# Tuning a nanobody against phosphopantetheine adenylyltransferase

Target, phosphopantetheine adenylyltransferase from Acidimicrobiia: MAVAFYPGSFDPFHLGHLDVVEQAVALFGDLVIGVMHNPDKPSGMFSPAERTDLVRQSVAHLGKQVCVEMYGGLTVAAASKIAASFIIKSARTGGDFEVEQQMAQTNHGATGIETVLLFSRPQHSFISSRYIRQFVDYTGEIVTPMVSSPVLKALIAKQDIAKQKLGAK

Starting nanobody: EVQLVESGGGQVETGGSLRLSCQASGSTLEILFVAWFRQRPGKEREFVATIVALGDRTTYGSSVKGRFTISRDNAKSTVYLQMNSLKPEDTAVYYCYAIFDGGDSWGQGTQVTVSS

Here is the predicted structure of the unmutated complex.
Amino acid sequence: MAVAFYPGSFDPFHLGHLDVVEQAVALFGDLVIGVMHNPDKPSGMFSPAERTDLVRQSVAHLGKQVCVEMYGGLTVAAASKIAASFIIKSARTGGDFEVEQQMAQTNHGATGIETVLLFSRPQHSFISSRYIRQFVDYTGEIVTPMVSSPVLKALIAKQDIAKQKLGAK
Amino acid sequence: EVQLVESGGGQVETGGSLRLSCQASGSTLEILFVAWFRQRPGKEREFVATIVALGDRTTYGSSVKGRFTISRDNAKSTVYLQMNSLKPEDTAVYYCYAIFDGGDSWGQGTQVTVSS
Repeated sequence: MAVAFYPGSFDPFHLGHLDVVEQAVALFGDLVIGVMHNPDKPSGMFSPAERTDLVRQSVAHLGKQVCVEMYGGLTVAAASKIAASFIIKSARTGGDFEVEQQMAQTNHGATGIETVLLFSRPQHSFISSRYIRQFVDYTGEIVTPMVSSPVLKALIAKQDIAKQKLGAK
Repeated sequence: EVQLVESGGGQVETGGSLRLSCQASGSTLEILFVAWFRQRPGKEREFVATIVALGDRTTYGSSVKGRFTISRDNAKSTVYLQMNSLKPEDTAVYYCYAIFDGGDSWGQGTQVTVSS
């Protein structure tokens, strides 16, 4: 039985990511989602633990088919540790595709692990974690069409905390 | 680079209506996502409404829900903000922001003034 592995930073997880997760489960049955972090670098908007919890909440409707785990270090090391049959990645632009193609070829050469590239559906193609992070200073609610409810609540909470610190008397 | 041009601003009495337009120029790229923001005097820029072009999914800020309607016209590559039941508190500069295939852009803003 093949084990599919979907790695990403997921900072934050968004509906484009969820779209890929749902496609992967439909195509391959079971999926391990790897929340990847570099332990030598500062945390992003959410800590790795926060990201992992938000991903779990966002994919809860998929039940036992999806396992969410946190990994530090290289993607191929995590994939090898879980005996993944292949890695799932996605791309939104031609430039993203070129980067993912080069990484897939390098990973295969080093480890023999194949990469499957999936595309989010057109209605989610505009979504990126970068855009979501850029909007936090306005209101978290602008990103409502971009994220799951758990992630939206977490973004709003982060904005409220930041405003309290900036507005501290 | 794509330029967004807002139009339709102006003065209106309390209870009146205005329709703002946001149109892309300088490219044929499709608009994928549009947000309207506003900046009221002495306030930070705030979210008003969004539309995801594919599927026409919309979201509204709590202060405008039920009074404002965002829509688009595919044939004209234009997004509209219909503003009804206007209040003096709606006085602001209104900005259009859009995500295209290949990037994003802000408009220059259009003034809306609601008099008593």

The nanobody sits on a largely helical patch of the target, with hydrophobic Phe126, Phe135, Ile142 and Met146 bordered by Pro122, Gln123, Tyr131 and Glu141. All three CDRs and part of the framework take part. Numbering is sequential along each chain, not by an antibody scheme.

Every structure and binding verdict here comes from computation, not experiment.

## Round 1: L54S

The binder's Leu54, in CDR2, rests against target Pro122 and Gln123. With L54S, predicted affinity drops. The variant has no reliable pose, but a polar hydroxyl may be a poor partner for the proline ring.

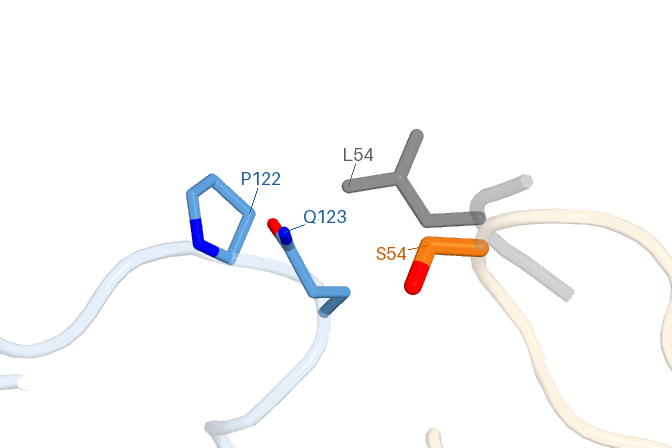
L54S beside target Pro122 and Gln123, with the old side chain gray, the new one orange and target residues blue. Dashes in these pictures mark polar contacts in a single prediction; the text counts only contacts that most of the models share.

## Round 2: L32I

Leu32 in CDR1 leans on target Phe126. Compared with the running best, L32I is predicted to reduce affinity. No convincing complex emerges. Isoleucine is just as greasy, so its branch near the backbone may be the problem.

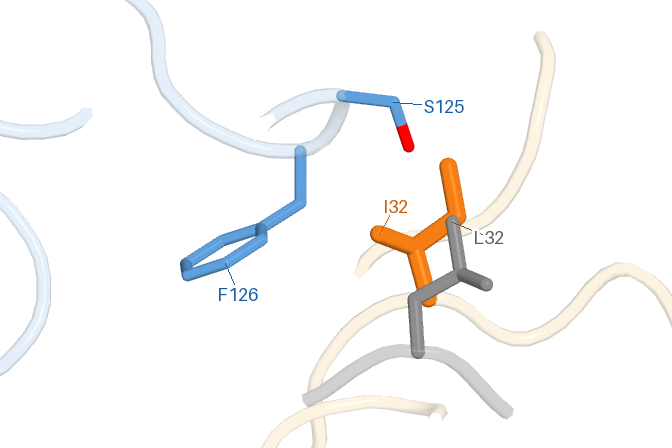
L32I near target Ser125 and Phe126.

## Round 3: V52T + R57M + T59Q + D104Y

In CDR2, Val52 contacts target Phe126 and Pro145, Arg57 grazes Gln123, His124 and Pro145, and Thr59 meets Thr144. Asp104 in CDR3 lies against target Tyr131. Together, the changes loosen the modelled grip. The pose is uncertain, and no single change can be blamed.

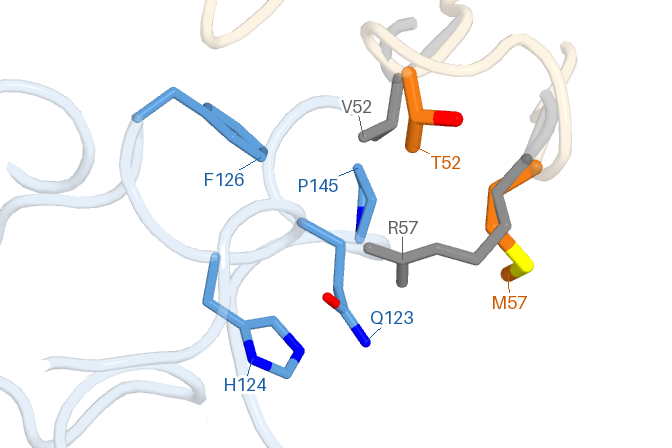
R57M and V52T laid onto the earlier design's pose, with target Gln123, His124, Phe126 and Pro145.

## Round 4: F33I

Phe33 in CDR1 nestles among target Phe126, Ile142 and Met146. The F33I change seems to hurt predicted binding. There is no dependable pose, though a smaller, nonaromatic side chain plausibly underfills this hydrophobic patch.

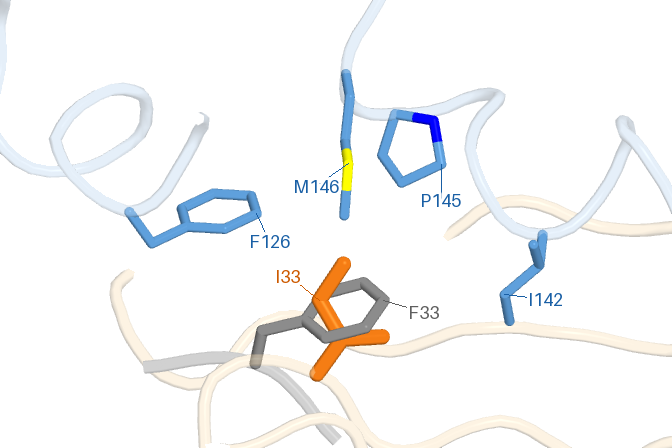
F33I with target Phe126, Ile142, Pro145 and Met146.

## Round 5: F33I + V52I + T59F + D104N

The binder is still the original: Phe33 on the hydrophobic patch, Val52 on target Phe126 and Pro145, Thr59 on Thr144, and Asp104 on Tyr131. With these replaced, affinity is expected to decrease. Again the placement is unclear. F33I is unfavorable alone, so this says little about its companions.

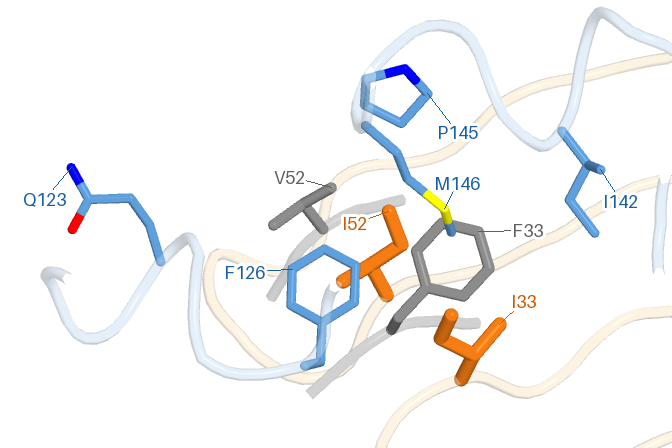
F33I and V52I with target Gln123, Phe126, Ile142, Pro145 and Met146.

## Round 6: F33W

Phe33, between target Phe126, Ile142 and Met146, now becomes tryptophan. F33W is predicted to enhance affinity and gives the new running best.

Trp33 keeps those partners and also reaches target Phe135, suggesting that the larger ring fills the patch better. Elsewhere, the binder's Phe37 picks up Phe135, Asp101 meets Thr93, and Asp104 forms a salt bridge with Arg130, while Val52 loses Pro145.

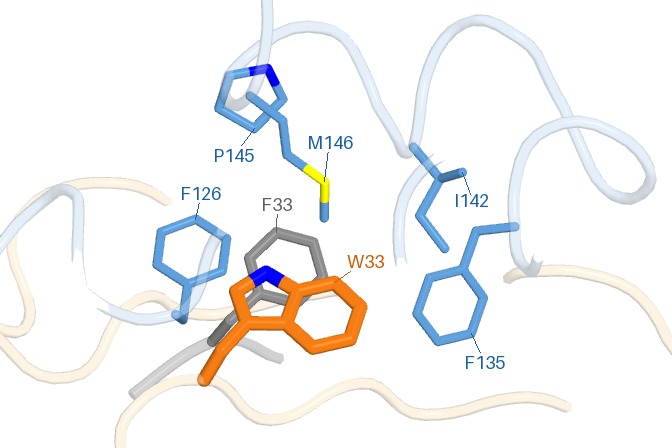
F33W among target Phe126, Phe135, Ile142, Pro145 and Met146.

## Round 7: D104M

Asp104 now pairs with target Arg130 and lies against Tyr131. Swapping in methionine weakens the computed hold. No trustworthy pose remains. The likely cost is the carboxylate, which suits these charged and polar neighbors.

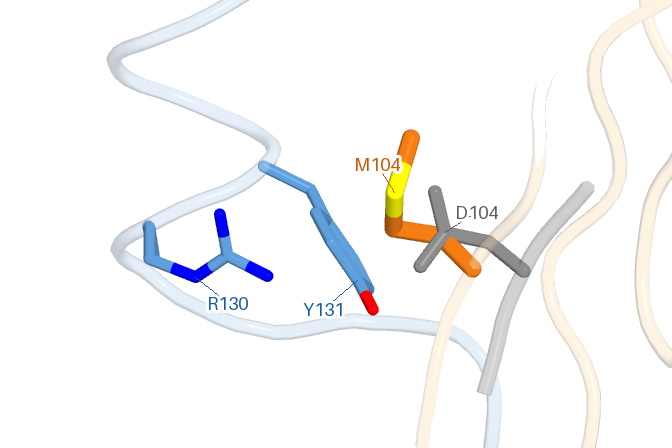
D104M beside target Arg130 and Tyr131.

## Round 8: I99L

Ile99 in CDR3 sits against target Phe126 and Tyr131. The I99L change appears to hurt predicted binding badly, leaving no clear pose. The residues are isomers, so the fit against these rings probably depends on exact shape.

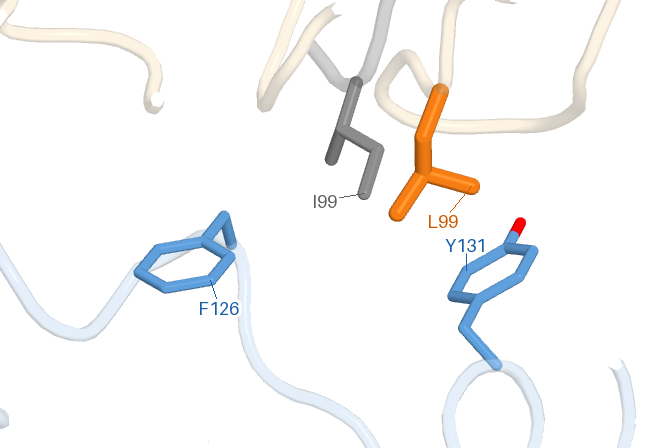
I99L with target Phe126 and Tyr131.

## Round 9: T50G

Thr50 in CDR2 has no consistent target contact at this stage. With T50G, affinity is expected to fall sharply, and the pose becomes unreliable. The contacts don't explain this, though glycine might loosen the strand that supports CDR2.

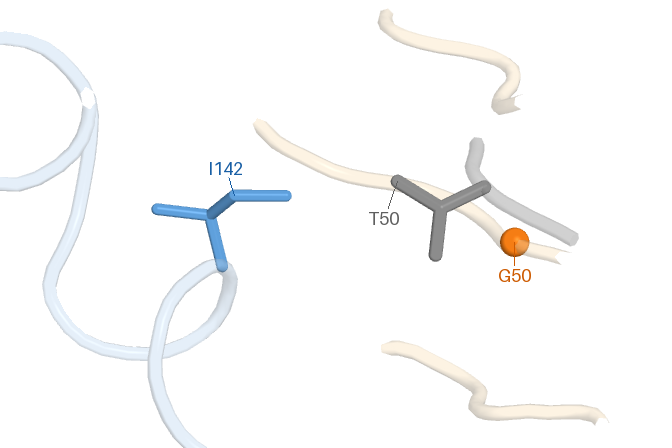
T50G near target Ile142.

## Round 10: R57Q

Arg57 now hydrogen-bonds to the backbone of target Gln123. Against the running best, R57Q is predicted to improve affinity, and it is carried forward.

Gln57 gives up that bond and settles on target Pro145. The binder's Thr59 gains Glu141, while Asp101 loses its packing on Thr93. A shorter, neutral side chain may sit more comfortably against the proline.

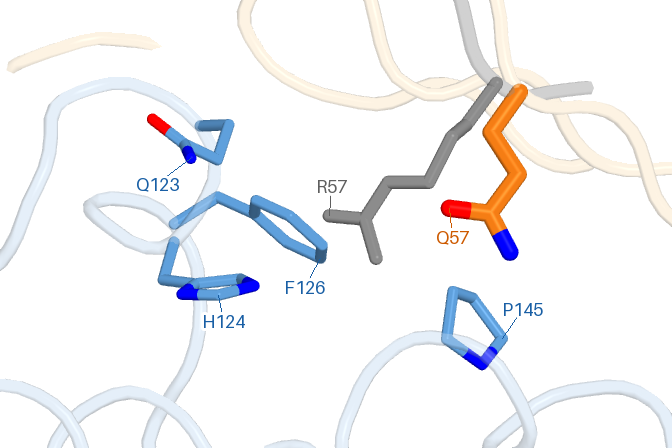
R57Q with target Gln123, His124, Phe126 and Pro145.

## Round 11: L32A + T59L + D101S + G103N

Leu32 contacts target Phe126 and Thr59 contacts Glu141. In CDR3, Asp101 only brushes target Thr93, as Gly103 does Tyr131. These changes slacken the predicted grip.

Ala32 still touches Phe126, Leu59 shifts to Ile142, Ser101 still brushes Thr93, and Asn103 makes a backbone hydrogen bond to Tyr131. The binder's Thr50 loses a contact it has with Ile142 in the running best. Lost packing may outweigh the new bond, but the causes can't be separated.

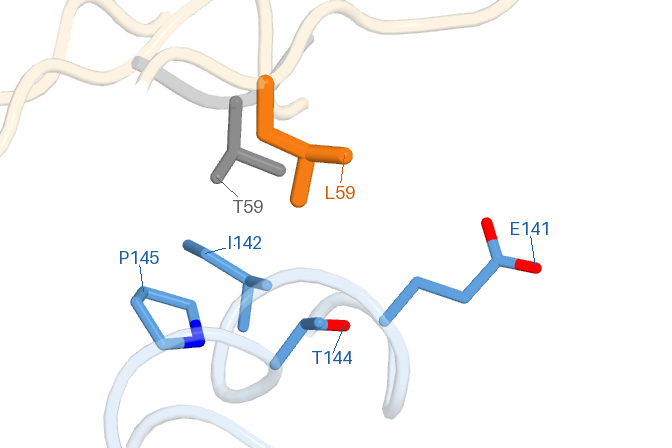
T59L near target Glu141, Ile142, Thr144 and Pro145.

## Round 12: A35W

Ala35 in CDR1 touches target Ile142 in the starting design but has no stable contact now. The A35W change looks very damaging to predicted binding. No credible pose is found, and there is probably no room for an indole so close to Trp33.

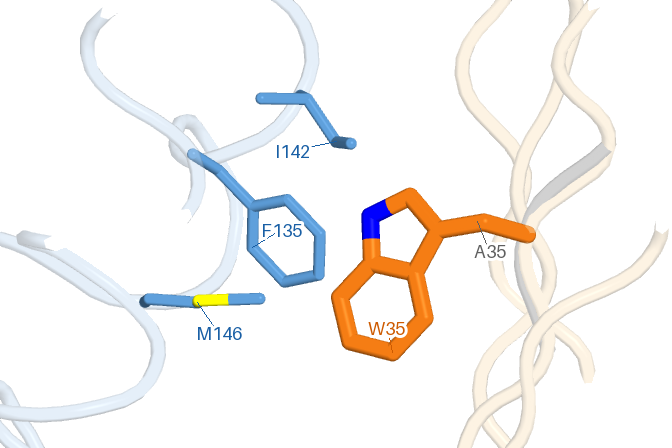
A35W laid onto the earlier design's pose, with target Phe135, Ile142 and Met146.

## Round 13: V52I + L54A + G55N + D101S

Val52 lies on target Phe126 and is back on Pro145, while Leu54 lies on Pro122 and Gln123. Gly55 in CDR2 has no lasting contact, and Asp101 skims target Thr93. With these changes, predicted affinity rises greatly, making this the running best.

Ile52 keeps Phe126 and trades Pro145 for Gln123, while Ala54 retains leucine's partners. Asn55 just reaches Gln123, Ser101 skims Thr93, and Thr59 loses its packing on Glu141. CDR2 may now seat more snugly, but this round alone credits no single change.

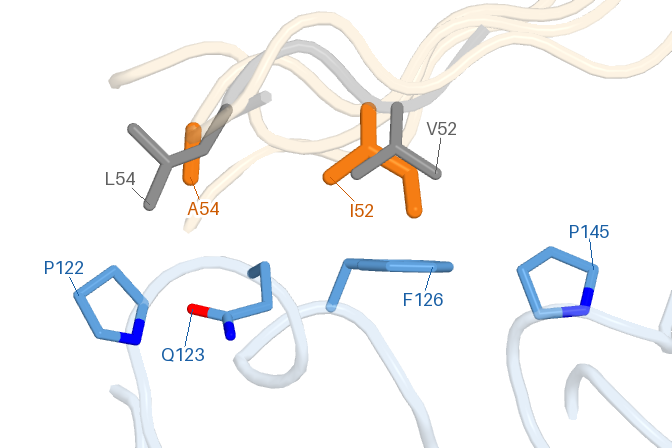
V52I and L54A with target Pro122, Gln123, Phe126 and Pro145.

## Round 14: T59K

Thr59 now only grazes target Glu141 and Pro145. Relative to the running best, T59K is predicted to lower affinity.

Lys59 lies against Glu141 without forming a salt bridge, while the binder's Asp104 regains its bridge to Arg130. The added contacts don't account for the decline, though confining a flexible lysine may carry a cost.

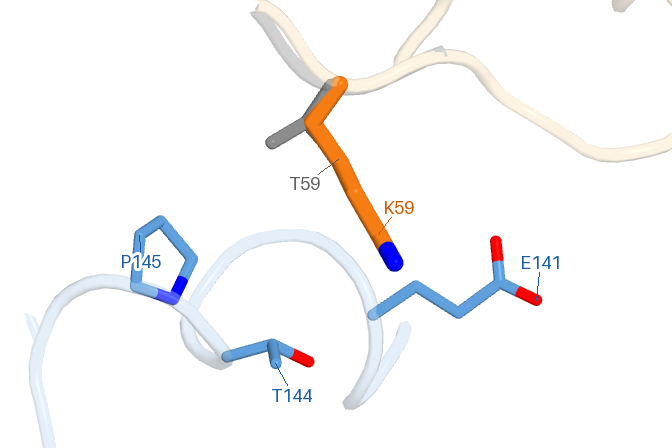
T59K near target Glu141, Thr144 and Pro145.

## Round 15: A54L

Ala54 touches target Pro122 and Gln123. Restoring leucine loosens the modelled grip.

Leu54 meets the same residues, so its bulk reaches nothing new. Given the earlier serine result, this spot seems to prefer something both small and nonpolar.

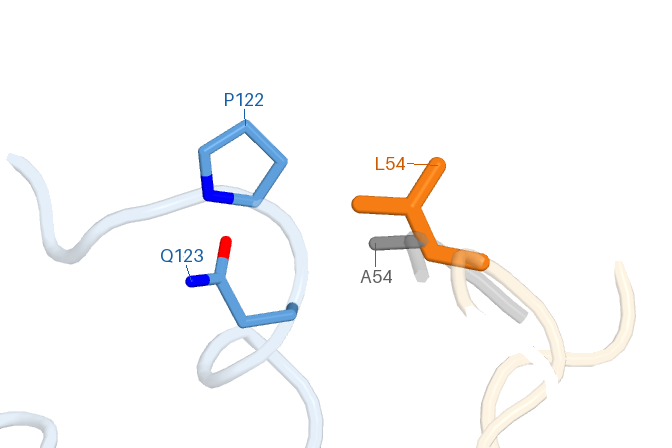
A54L beside target Pro122 and Gln123.

## What the predictions favor

The best design overall comes from round 13 and carries F33W + V52I + L54A + G55N + R57Q + D101S. Its modelled interface is confident, and its predicted binding is far better than at the start.

Final nanobody: EVQLVESGGGQVETGGSLRLSCQASGSTLEILWVAWFRQRPGKEREFVATIIAANDQTTYGSSVKGRFTISRDNAKSTVYLQMNSLKPEDTAVYYCYAIFSGGDSWGQGTQVTVSS

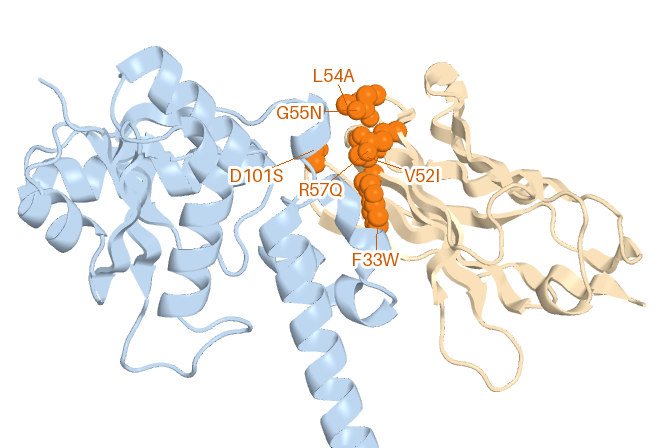
The final complex, with the target pale blue, the binder pale orange and side chains that differ from the start as orange spheres.

The predictions favor a large aromatic at binder position 33, where tryptophan spans target Phe126, Phe135, Ile142 and Met146. Leu32 and Ile99 also cover Phe126, and neither takes well to its isomer. Framework Phe37, Arg45 and Phe47, along with CDR3 Tyr97, cover the stretch from target Phe135 to Ile142, though none of them is varied here.

In CDR2, the favored residues are threonine at 50 against target Ile142, alanine at 54 against Pro122 and Gln123, and glutamine over arginine at 57. Ile52, Asn55 and CDR3 Ser101 are supported only as part of a group. Aspartate suits 104, where it hydrogen-bonds to target Tyr131 in the final model and pairs with Arg130 in some others.

The changes to avoid are a smaller aliphatic residue at 33, tryptophan at 35, glycine at 50, serine or leucine at 54, and methionine at 104. Thr59 is best left alone: every variant with a larger residue there fares worse, although only lysine is tested by itself.